Target, a SirA-like protein from Clostridia: MSQYKLDIRGEINLSDYSNISDYIELIDFNDSFTVVFDKVNDEDINIICSLLQEKNCSIYSKTKDNGKVYLSVIREA

Starting binder, an antibody Fv: VH: EVQLVESGGGLVQPGGSLRLSCAASGFNFSKYWMDWVRQAPGKGLEWVADVFPLNGRAIYNQRFKGRFTLSVDRSKNTLYLQMNSLRAEDTAVYYCARQLIVGMGLGYWGQGTLVTVSS VL: DIQMTQSPSSLSASVGDRVTITCKASQDISEFLAWYQQKPGKAPKLLIYSADDLHTGVPSRFSGSGSGTDFTLTISSLQPEDFATYYCQQLRSKPYTFGQGTKVEIK

The predicted pose of the binder on its target:
């Protein structure tokens, strides 16, 4: 079911945000996916989470492992 | 140092309007969710609304039925709450707060501003 | 809307006591729960986020546990400065509702 994974690393530029927004649009409604942040600052994490919210995605779990932040996300209808 | 300072509270008659302000400093204002939370005298906390200032998108507690409007002025690092058609039950201390990462908690709070709705 | 119910509404305790406050959500909120401390006339202060993560500067005697619908705040050895009202808040879905509060008073 959840085979989608979005890896985000380092500094994020405008094309990254556009690509992330487009990727989210490919996720089926009521499907889940994982967002992994590696060395991403809190401000950029918030921006990505705002894109998730704009696309009707809700975060249902958060874990941190080996310095990375993992968000489990579901795209809601 | 993160600082949030509310202002604009006061005495207003039922049916009146007030605009509250929250001046923010010590962080990148555009990139954190900002919240309004209120507390009626002797009562608990009630979430009012939040906004992500970079895109200006606000979500409201439906309980207020469109009477409240949240806006931002990024050039002044200031959050506003426009309150219309005020009722006695809107009497409360209104706090602004900043979330940590979204959905993780309200990490920083202002001192609050008192709104009294009374004839 | 997700309703948050705290227990007890109030309690009396002595310095050095272990204090336990519970919070129950009306539906699954995973780990998206925060705990706050509020003293009279002051703004709330974040203690715990994500159910069990200690906010910066919060003493280690505070701890949180739980996931899903049942959550606990524990103060392992109550100090004089811990007499306050405590609130939980869910941040799973908006509106981000609070519990009704638990007042911890000196015995």
């Amino acid at each position: 079911m959840s085979q989608y994974k979005l890896d985000i690393r380092g500094e994020i530029n405008l094309s990254d945000y556009s690509n992330i927004s487009d990727y989210i649009e490919l996720i089926d409604f009521n499907d889940s996916f994982t967002v992994v942040f590696d060395k991403v600052n809190d401000e950029d994490i918030n921006i990505i989470c705002s894109l998730l919210q704009e696309k009707n995605c809700s975060i249902y779990s958060k874990t941190k492992d080996n310095g990375k932040v993992y968000l489990s996300v579901i795209r809601e209808a | 140092e993160v600082q949030l300072v509310e202002s604009g509270g006061g005495l207003v008659q039922p049916g009146g309007s007030l605009r509250l302000s929250c001046a923010a400093s010590g962080f990148n204002f555009s990139k954190y969710w900002m919240d309004w939370v209120r507390q009626a005298p002797g009562k608990g906390l009630e979430w009012v609304a939040d906004v992500f200032p970079l895109n200006g998108r606000a979500i409201y507690n439906q309980r207020f039925k469109g009477r409240f409007t949240l806006s931002v002025d990024r050039s002044k690092n200031t959050l506003y709450l426009q309150m219309n058609s005020l009722r006695a039950e809107d009497t409360a201390v209104y706090y602004c707060a900043r979330q940590l990462i979204v959905g993780m908690g309200l990490g920083y709070w202002g001192q609050g501003t008192l709104v009294t709705v009374s004839s | 809307d997700i309703q948050m119910t705290q227990s007890p509404s109030s309690l009396s305790a002595s310095v050095g006591d272990r204090v336990t406050i519970t919070c129950k959500a009306s539906q699954d909120i995973s780990e998206f729960l925060a705990w706050y401390q509020q003293k009279p006339g002051k703004a709330p202060k974040l203690l715990i986020y994500s159910a069990d993560d200690l906010h910066t500067g919060v003493p280690s005697r505070f701890s949180g546990s739980g996931s899903g619908t049942d959550f606990t705040l524990t103060i392992s050895s109550l100090q004089p400065e811990d007499f306050a009202t405590y609130y939980c808040q869910q941040l799973r879905s908006k509106p981000y509702t609070f519990g009704q509060g638990t007042k911890v008073e000196i015995k």

The site spans a helical stretch of the target, D42 to E54, and a strand, S58 to K62. VH mainly faces the helix and VL the strand. Numbering is sequential along each chain, rather than following an antibody scheme.

All structures and outcomes here come from computation, not measurement. Each variant is compared with the reference, the best design so far, which begins as the starting binder.

VH N28, in CDR-H1, lies against target E43. Does N28K leave binding intact?

Prediction: No, it impairs binding, and the change is dropped. The variant has no reliable placement on the target. Lysine might seem a natural partner for glutamate, but its long side chain may fit poorly here.

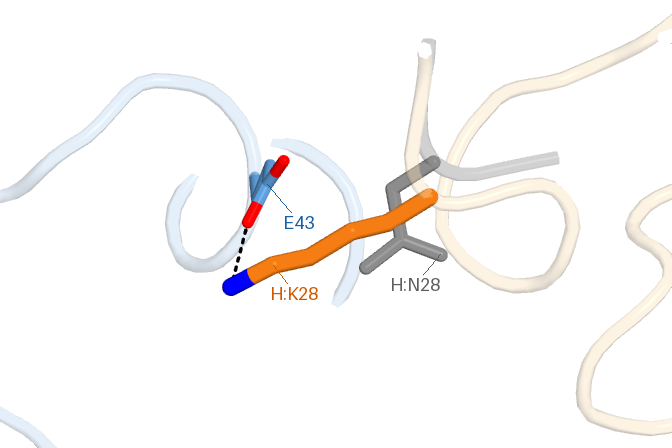
VH N28K near target E43, with the old side chain gray, the new one orange and the target blue. Dashes in these pictures mark polar contacts in a single prediction; the text follows the consensus of the predictions, so the two can differ.

VH W33 covers target N46, C49, S50 and Q53, while VL F32 rests on target I59, Y60 and S61. Would the binder bind better or worse after VH W33Y/VL F32T?

Prediction: Better, and this becomes the reference. VH Y33 hydrogen-bonds to target Q53, while VL T32 only grazes target Y60, S61 and K62. Tyrosine's hydroxyl plausibly suits the glutamine, but neither change can be credited separately.

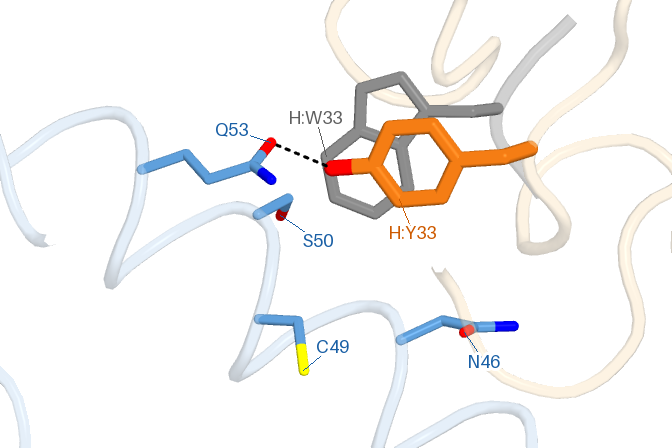
VH W33Y with target N46, C49, S50 and Q53.

VL S30, in CDR-L1, now just brushes target Y60 and S61. Is the S30A variant worth pursuing for binding?

Prediction: Not for binding; it is about the same, so serine stays. Alanine keeps a faint contact with target Y60, suggesting that the hydroxyl contributes little in this reference.

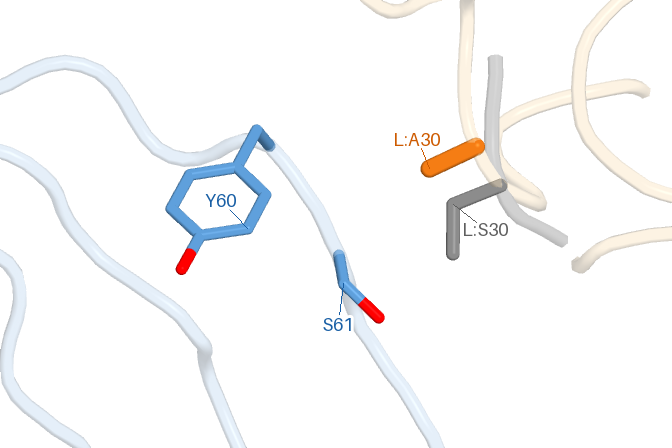
VL S30A with target Y60 and S61.

VH V102, in CDR-H3, touches target C49 and hydrogen-bonds through its backbone to target N46. Does V102S strengthen or weaken the complex?

Prediction: Strengthens it, and the change is carried forward. Serine keeps those contacts and adds a hydrogen bond to target Q53, as does VL K94. A small polar side chain probably serves this glutamine better than valine, which has no hydrogen-bonding group to offer.

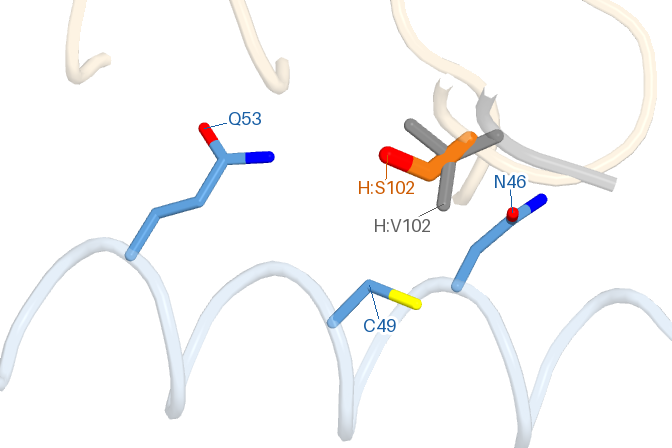
VH V102S with target N46, C49 and Q53.

VL R92, in CDR-L3, leans on target Y60. Does R92T leave binding intact?

Prediction: Yes, essentially untouched, and the reference stands. Threonine still meets target Y60, and VL T32 gains a hydrogen bond to that residue's backbone. Contact with the tyrosine apparently does not require arginine.

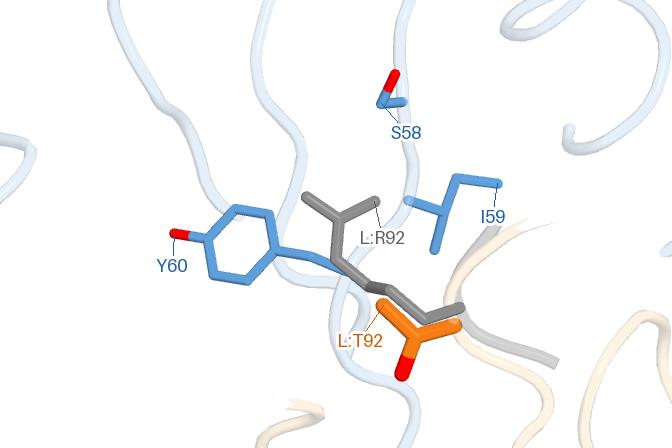
VL R92T with target S58, I59 and Y60.

VH N28 touches target E43, and VH I101, in CDR-H3, nestles against target D42 and I45. Would the binder bind better or worse after VH N28L/I101T?

Prediction: Much worse, and no dependable pose emerges. Both changes are dropped. Leucine puts a nonpolar group beside an acid, while threonine offers target I45 less hydrophobic surface; either could be responsible.

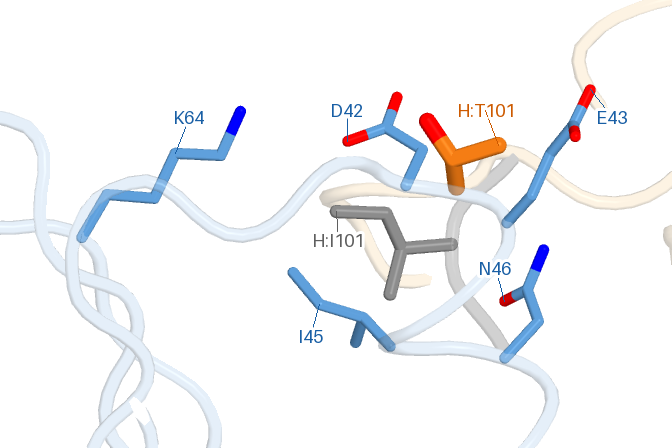
VH I101T laid onto the reference pose, with target D42, E43, I45, N46 and K64.

VL T32 and VL R92 both rest against target Y60. Is the VL T32M/R92I variant worth pursuing for binding?

Prediction: Not for binding; it is roughly unchanged and is not adopted. VL M32 reaches target S61 and K62, and VL I92 stays on target Y60, while VH N28 loses target E43. The changes could each be neutral or could offset one another.

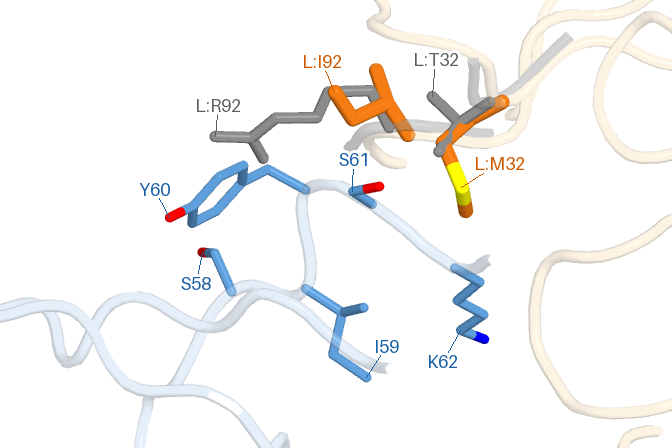
VL T32M/R92I with target S58, I59, Y60, S61 and K62.

VH L54, in CDR-H2, makes a hydrophobic contact with target I47. Does L54I strengthen or weaken the complex?

Prediction: Weakens it greatly, leaving no convincing pose, so leucine stays. Isoleucine is the same size but branches closer to the backbone, which may disturb the loop or its fit against the target.

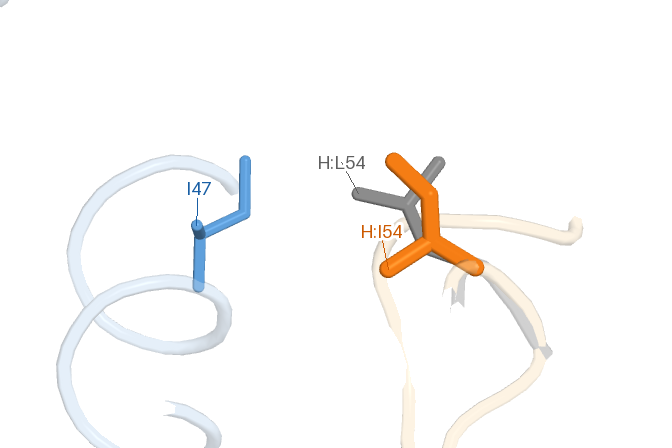
VH L54I laid onto the reference pose, with target I47.

VL T32 sits against target Y60. Does T32M on its own leave binding intact?

Prediction: Yes, and it improves it, giving a new reference. Methionine contacts target I59 as well as Y60, and its flexible, nonpolar side chain probably covers this patch more fully. In hindsight, VL R92I may have masked the benefit when the two came together.

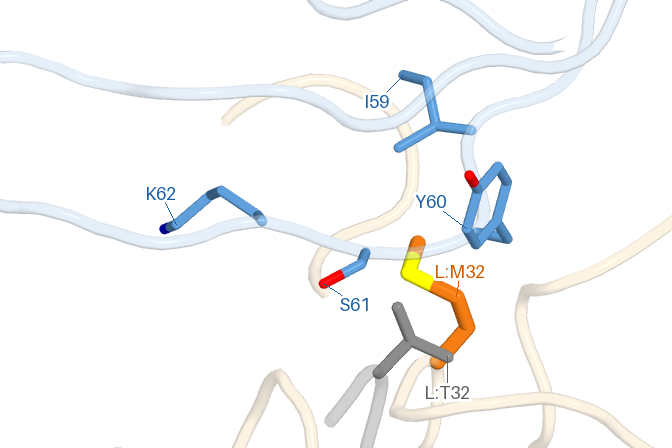
VL T32M with target I59, Y60, S61 and K62.

VH M104, in CDR-H3, lies against target K62. Would the binder bind better or worse after M104D?

Prediction: Far worse, with no trustworthy pose, and methionine is retained. Although aspartate could in principle pair with lysine, methionine may be fitting against the lysine's hydrocarbon stem, a job a short, charged side chain does poorly.

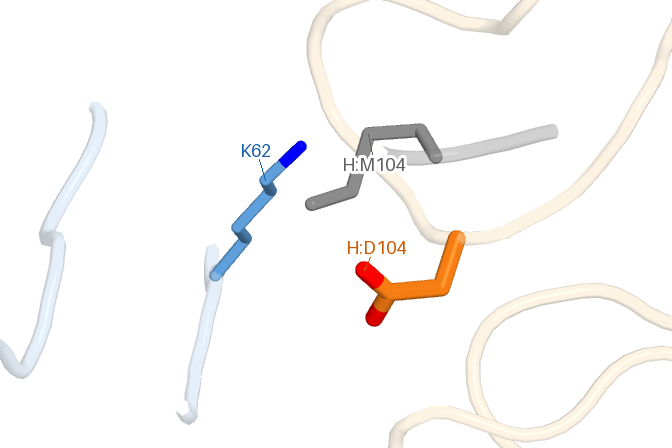
VH M104D with target K62.

VH N28 meets target E43, and VH M104 meets target K62. Is the VH N28T/M104D variant worth pursuing for binding?

Prediction: No, it binds much worse and is set aside. The binder shifts, with VH D104 forming a salt bridge to target K5 and a hydrogen bond to target Y70. VH T28 has no stable contact, VH K31 loses target N46 and I47, and VH Y32 loses target E43. The new pairings apparently cannot repay the loosened hold on the helix.

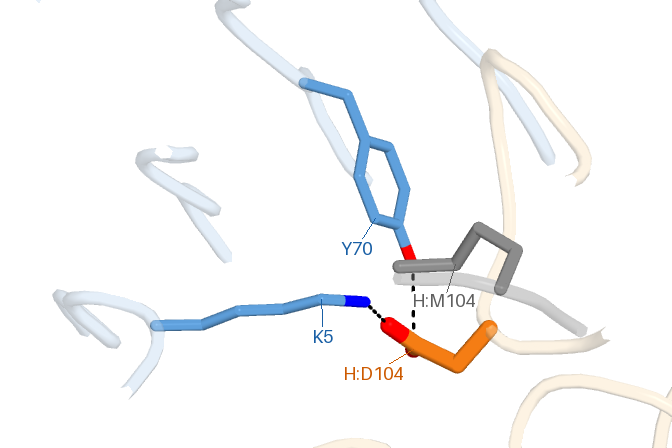
VH M104D with target K5 and Y70, the reference binder laid onto the variant's pose.

VH Y32, in CDR-H1, rests on target E43. Does Y32S strengthen or weaken the complex?

Prediction: Weakens it, so tyrosine stays. Serine only skims target N46. VH Y33 trades its packing on target Q53 for N46, VL K94 loses its hydrogen bond to Q53, and VL S30 stops packing on target Y60. The ring may help seat the wider interface.

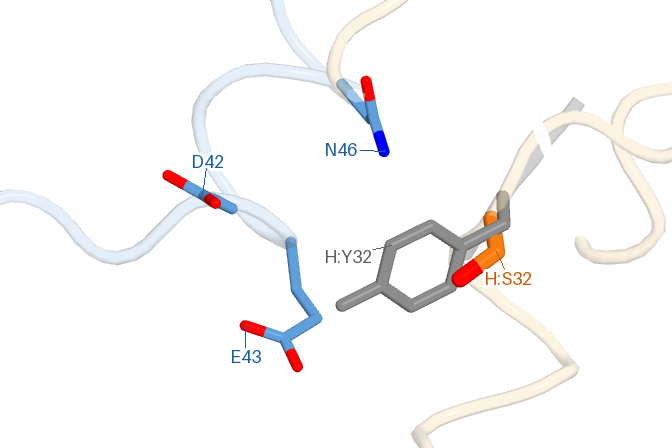
VH Y32S with target D42, E43 and N46.

VH R57, in CDR-H2, grazes target Q53 and E54. VL R92, in this reference, lies on target Y60, hydrogen-bonds to target S58 and forms a salt bridge with target E76. Does VH R57Q/VL R92K leave binding intact?

Prediction: No, it impairs binding, and neither change is kept. VH Q57 hydrogen-bonds to target Q53, but VH Y33 and S102 lose their bonds to it. VL K92 keeps only target Y60. VH S102 and VL M32 gain contacts with target K62, apparently too little to compensate. The blame cannot be assigned to one change.

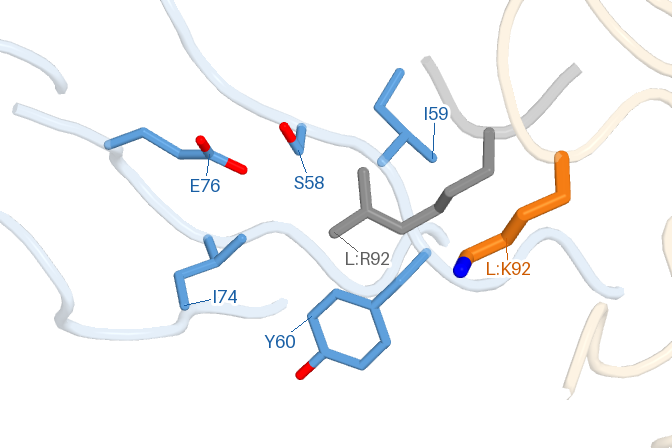
VL R92K with target S58, I59, Y60, I74 and E76.

VH M104 touches target K62, and VL M32 covers target I59 and Y60. Would the binder bind better or worse after VH M104D/VL M32L?

Prediction: Much worse, without a credible pose, and the reference holds. VH M104D alone already fares very badly, so this says little about leucine at VL 32, except that it provides no rescue.

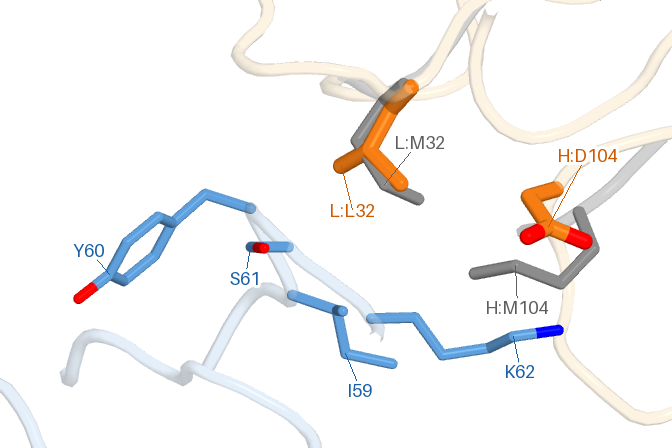
VH M104D/VL M32L laid onto the reference pose, with target I59, Y60, S61 and K62.

VH N28 still adjoins target E43. Is the variant with N28T alone worth pursuing for binding?

Prediction: Not for binding; it is about level, so asparagine remains. Threonine hydrogen-bonds to target E43, suggesting that another small polar residue serves equally well. This also points to M104D as the main problem in VH N28T/M104D.

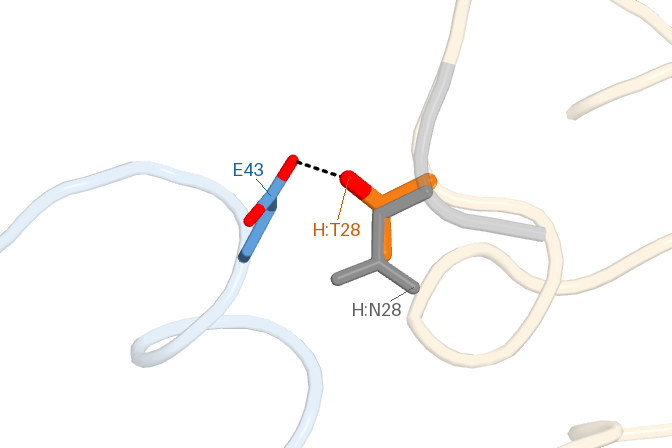
VH N28T with target E43.

VH Y32 lies against target E43, at the acidic end of the helix. Does Y32R strengthen or weaken the complex?

Prediction: Weakens it greatly, and the change is dropped. Arginine forms salt bridges with target D42 and E43, while VH Y33 stops packing on target Q53. These contacts do not fully explain so large a loss, though, as with serine, the missing ring may matter.

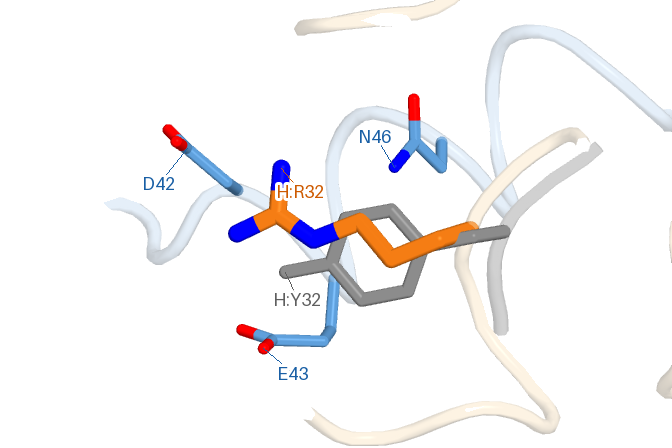
VH Y32R with target D42, E43 and N46.

VH F52, in CDR-H2, spans target N46, I47 and S50. Does F52H leave binding intact?

Prediction: No, it severely impairs binding, and the pose is uncertain. Phenylalanine stays. Histidine's smaller, more polar ring is probably a poor cover for the surface around target I47.

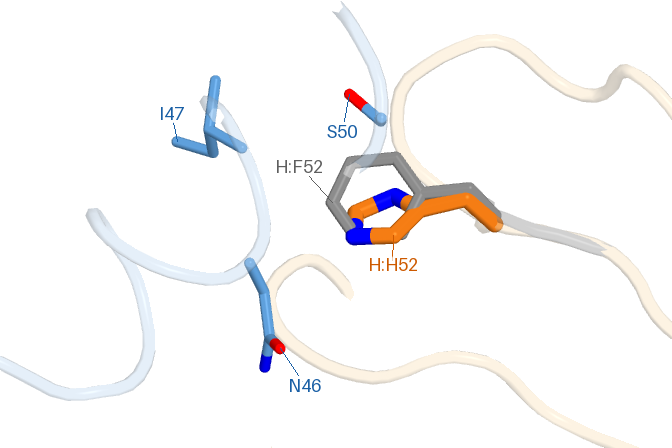
VH F52H laid onto the reference pose, with target N46, I47 and S50.

VH I101 fits against target D42 and I45. Would the binder bind better or worse after I101R?

Prediction: Far worse, with no reliable placement, so isoleucine is kept. Despite the nearby acids, a long, charged side chain likely cannot replace compact hydrophobic contact with target I45.

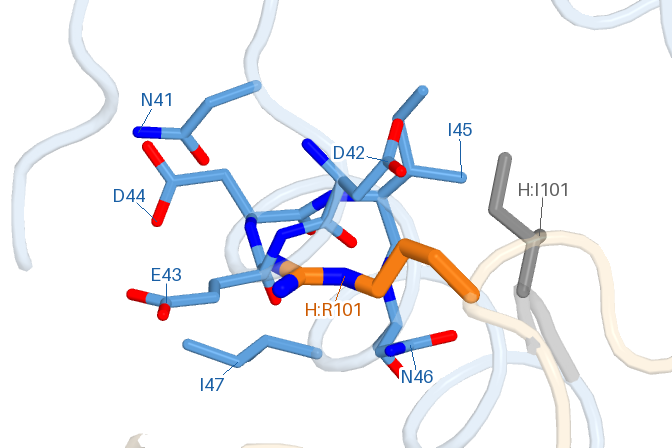
VH I101R laid onto the reference pose, with target N41, D42, E43, D44, I45, N46 and I47.

The best design overall carries VH W33Y/V102S and VL F32M, the last reached by way of threonine. It is predicted to bind far better than the starting binder, with moderate confidence in the modelled interface.

Final binder: VH: EVQLVESGGGLVQPGGSLRLSCAASGFNFSKYYMDWVRQAPGKGLEWVADVFPLNGRAIYNQRFKGRFTLSVDRSKNTLYLQMNSLRAEDTAVYYCARQLISGMGLGYWGQGTLVTVSS VL: DIQMTQSPSSLSASVGDRVTITCKASQDISEMLAWYQQKPGKAPKLLIYSADDLHTGVPSRFSGSGSGTDFTLTISSLQPEDFATYYCQQLRSKPYTFGQGTKVEIK

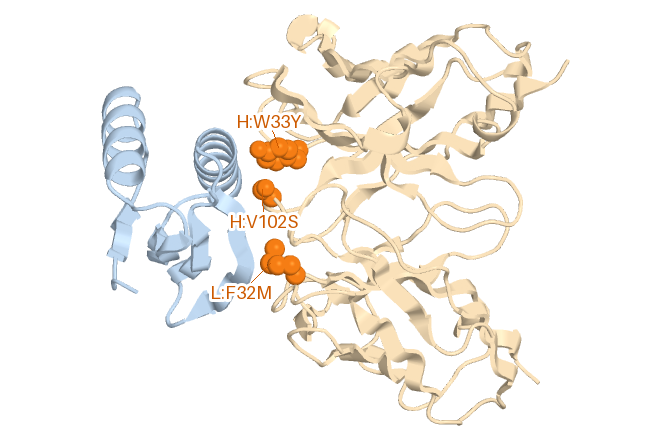
The final complex, with the target pale blue, the binder pale orange and side chains that differ from the start as orange spheres.

What, then, does this target want from a binder?

Along the helix, the predictions favor well-fitted aromatic and hydrophobic side chains: VH Y32 on target E43, VH I101 on target D42 and I45, and VH F52 and L54 around target I47, where even leucine's isomer fares badly. The backbones of VH K31 and S102 hydrogen-bond to target N46, and VH 28 accepts a small polar residue. At target Q53, they favor hydrogen-bonding partners: VH S102 and Y33, joined by VL K94, although the tyrosine's benefit is never isolated.

Along the strand, they favor methionine at VL 32, over target I59 and Y60, and at VH 104, against target K62. VL 30 and 92 appear more tolerant in earlier references, though in the final model VL R92 also engages target S58 and E76.

The predictions argue against shrinking VH Y32, making VH F52 more polar, or adding charge simply because the opposite charge is nearby. VH N28K, Y32R, I101R and M104D all lower predicted binding, even where a salt bridge forms.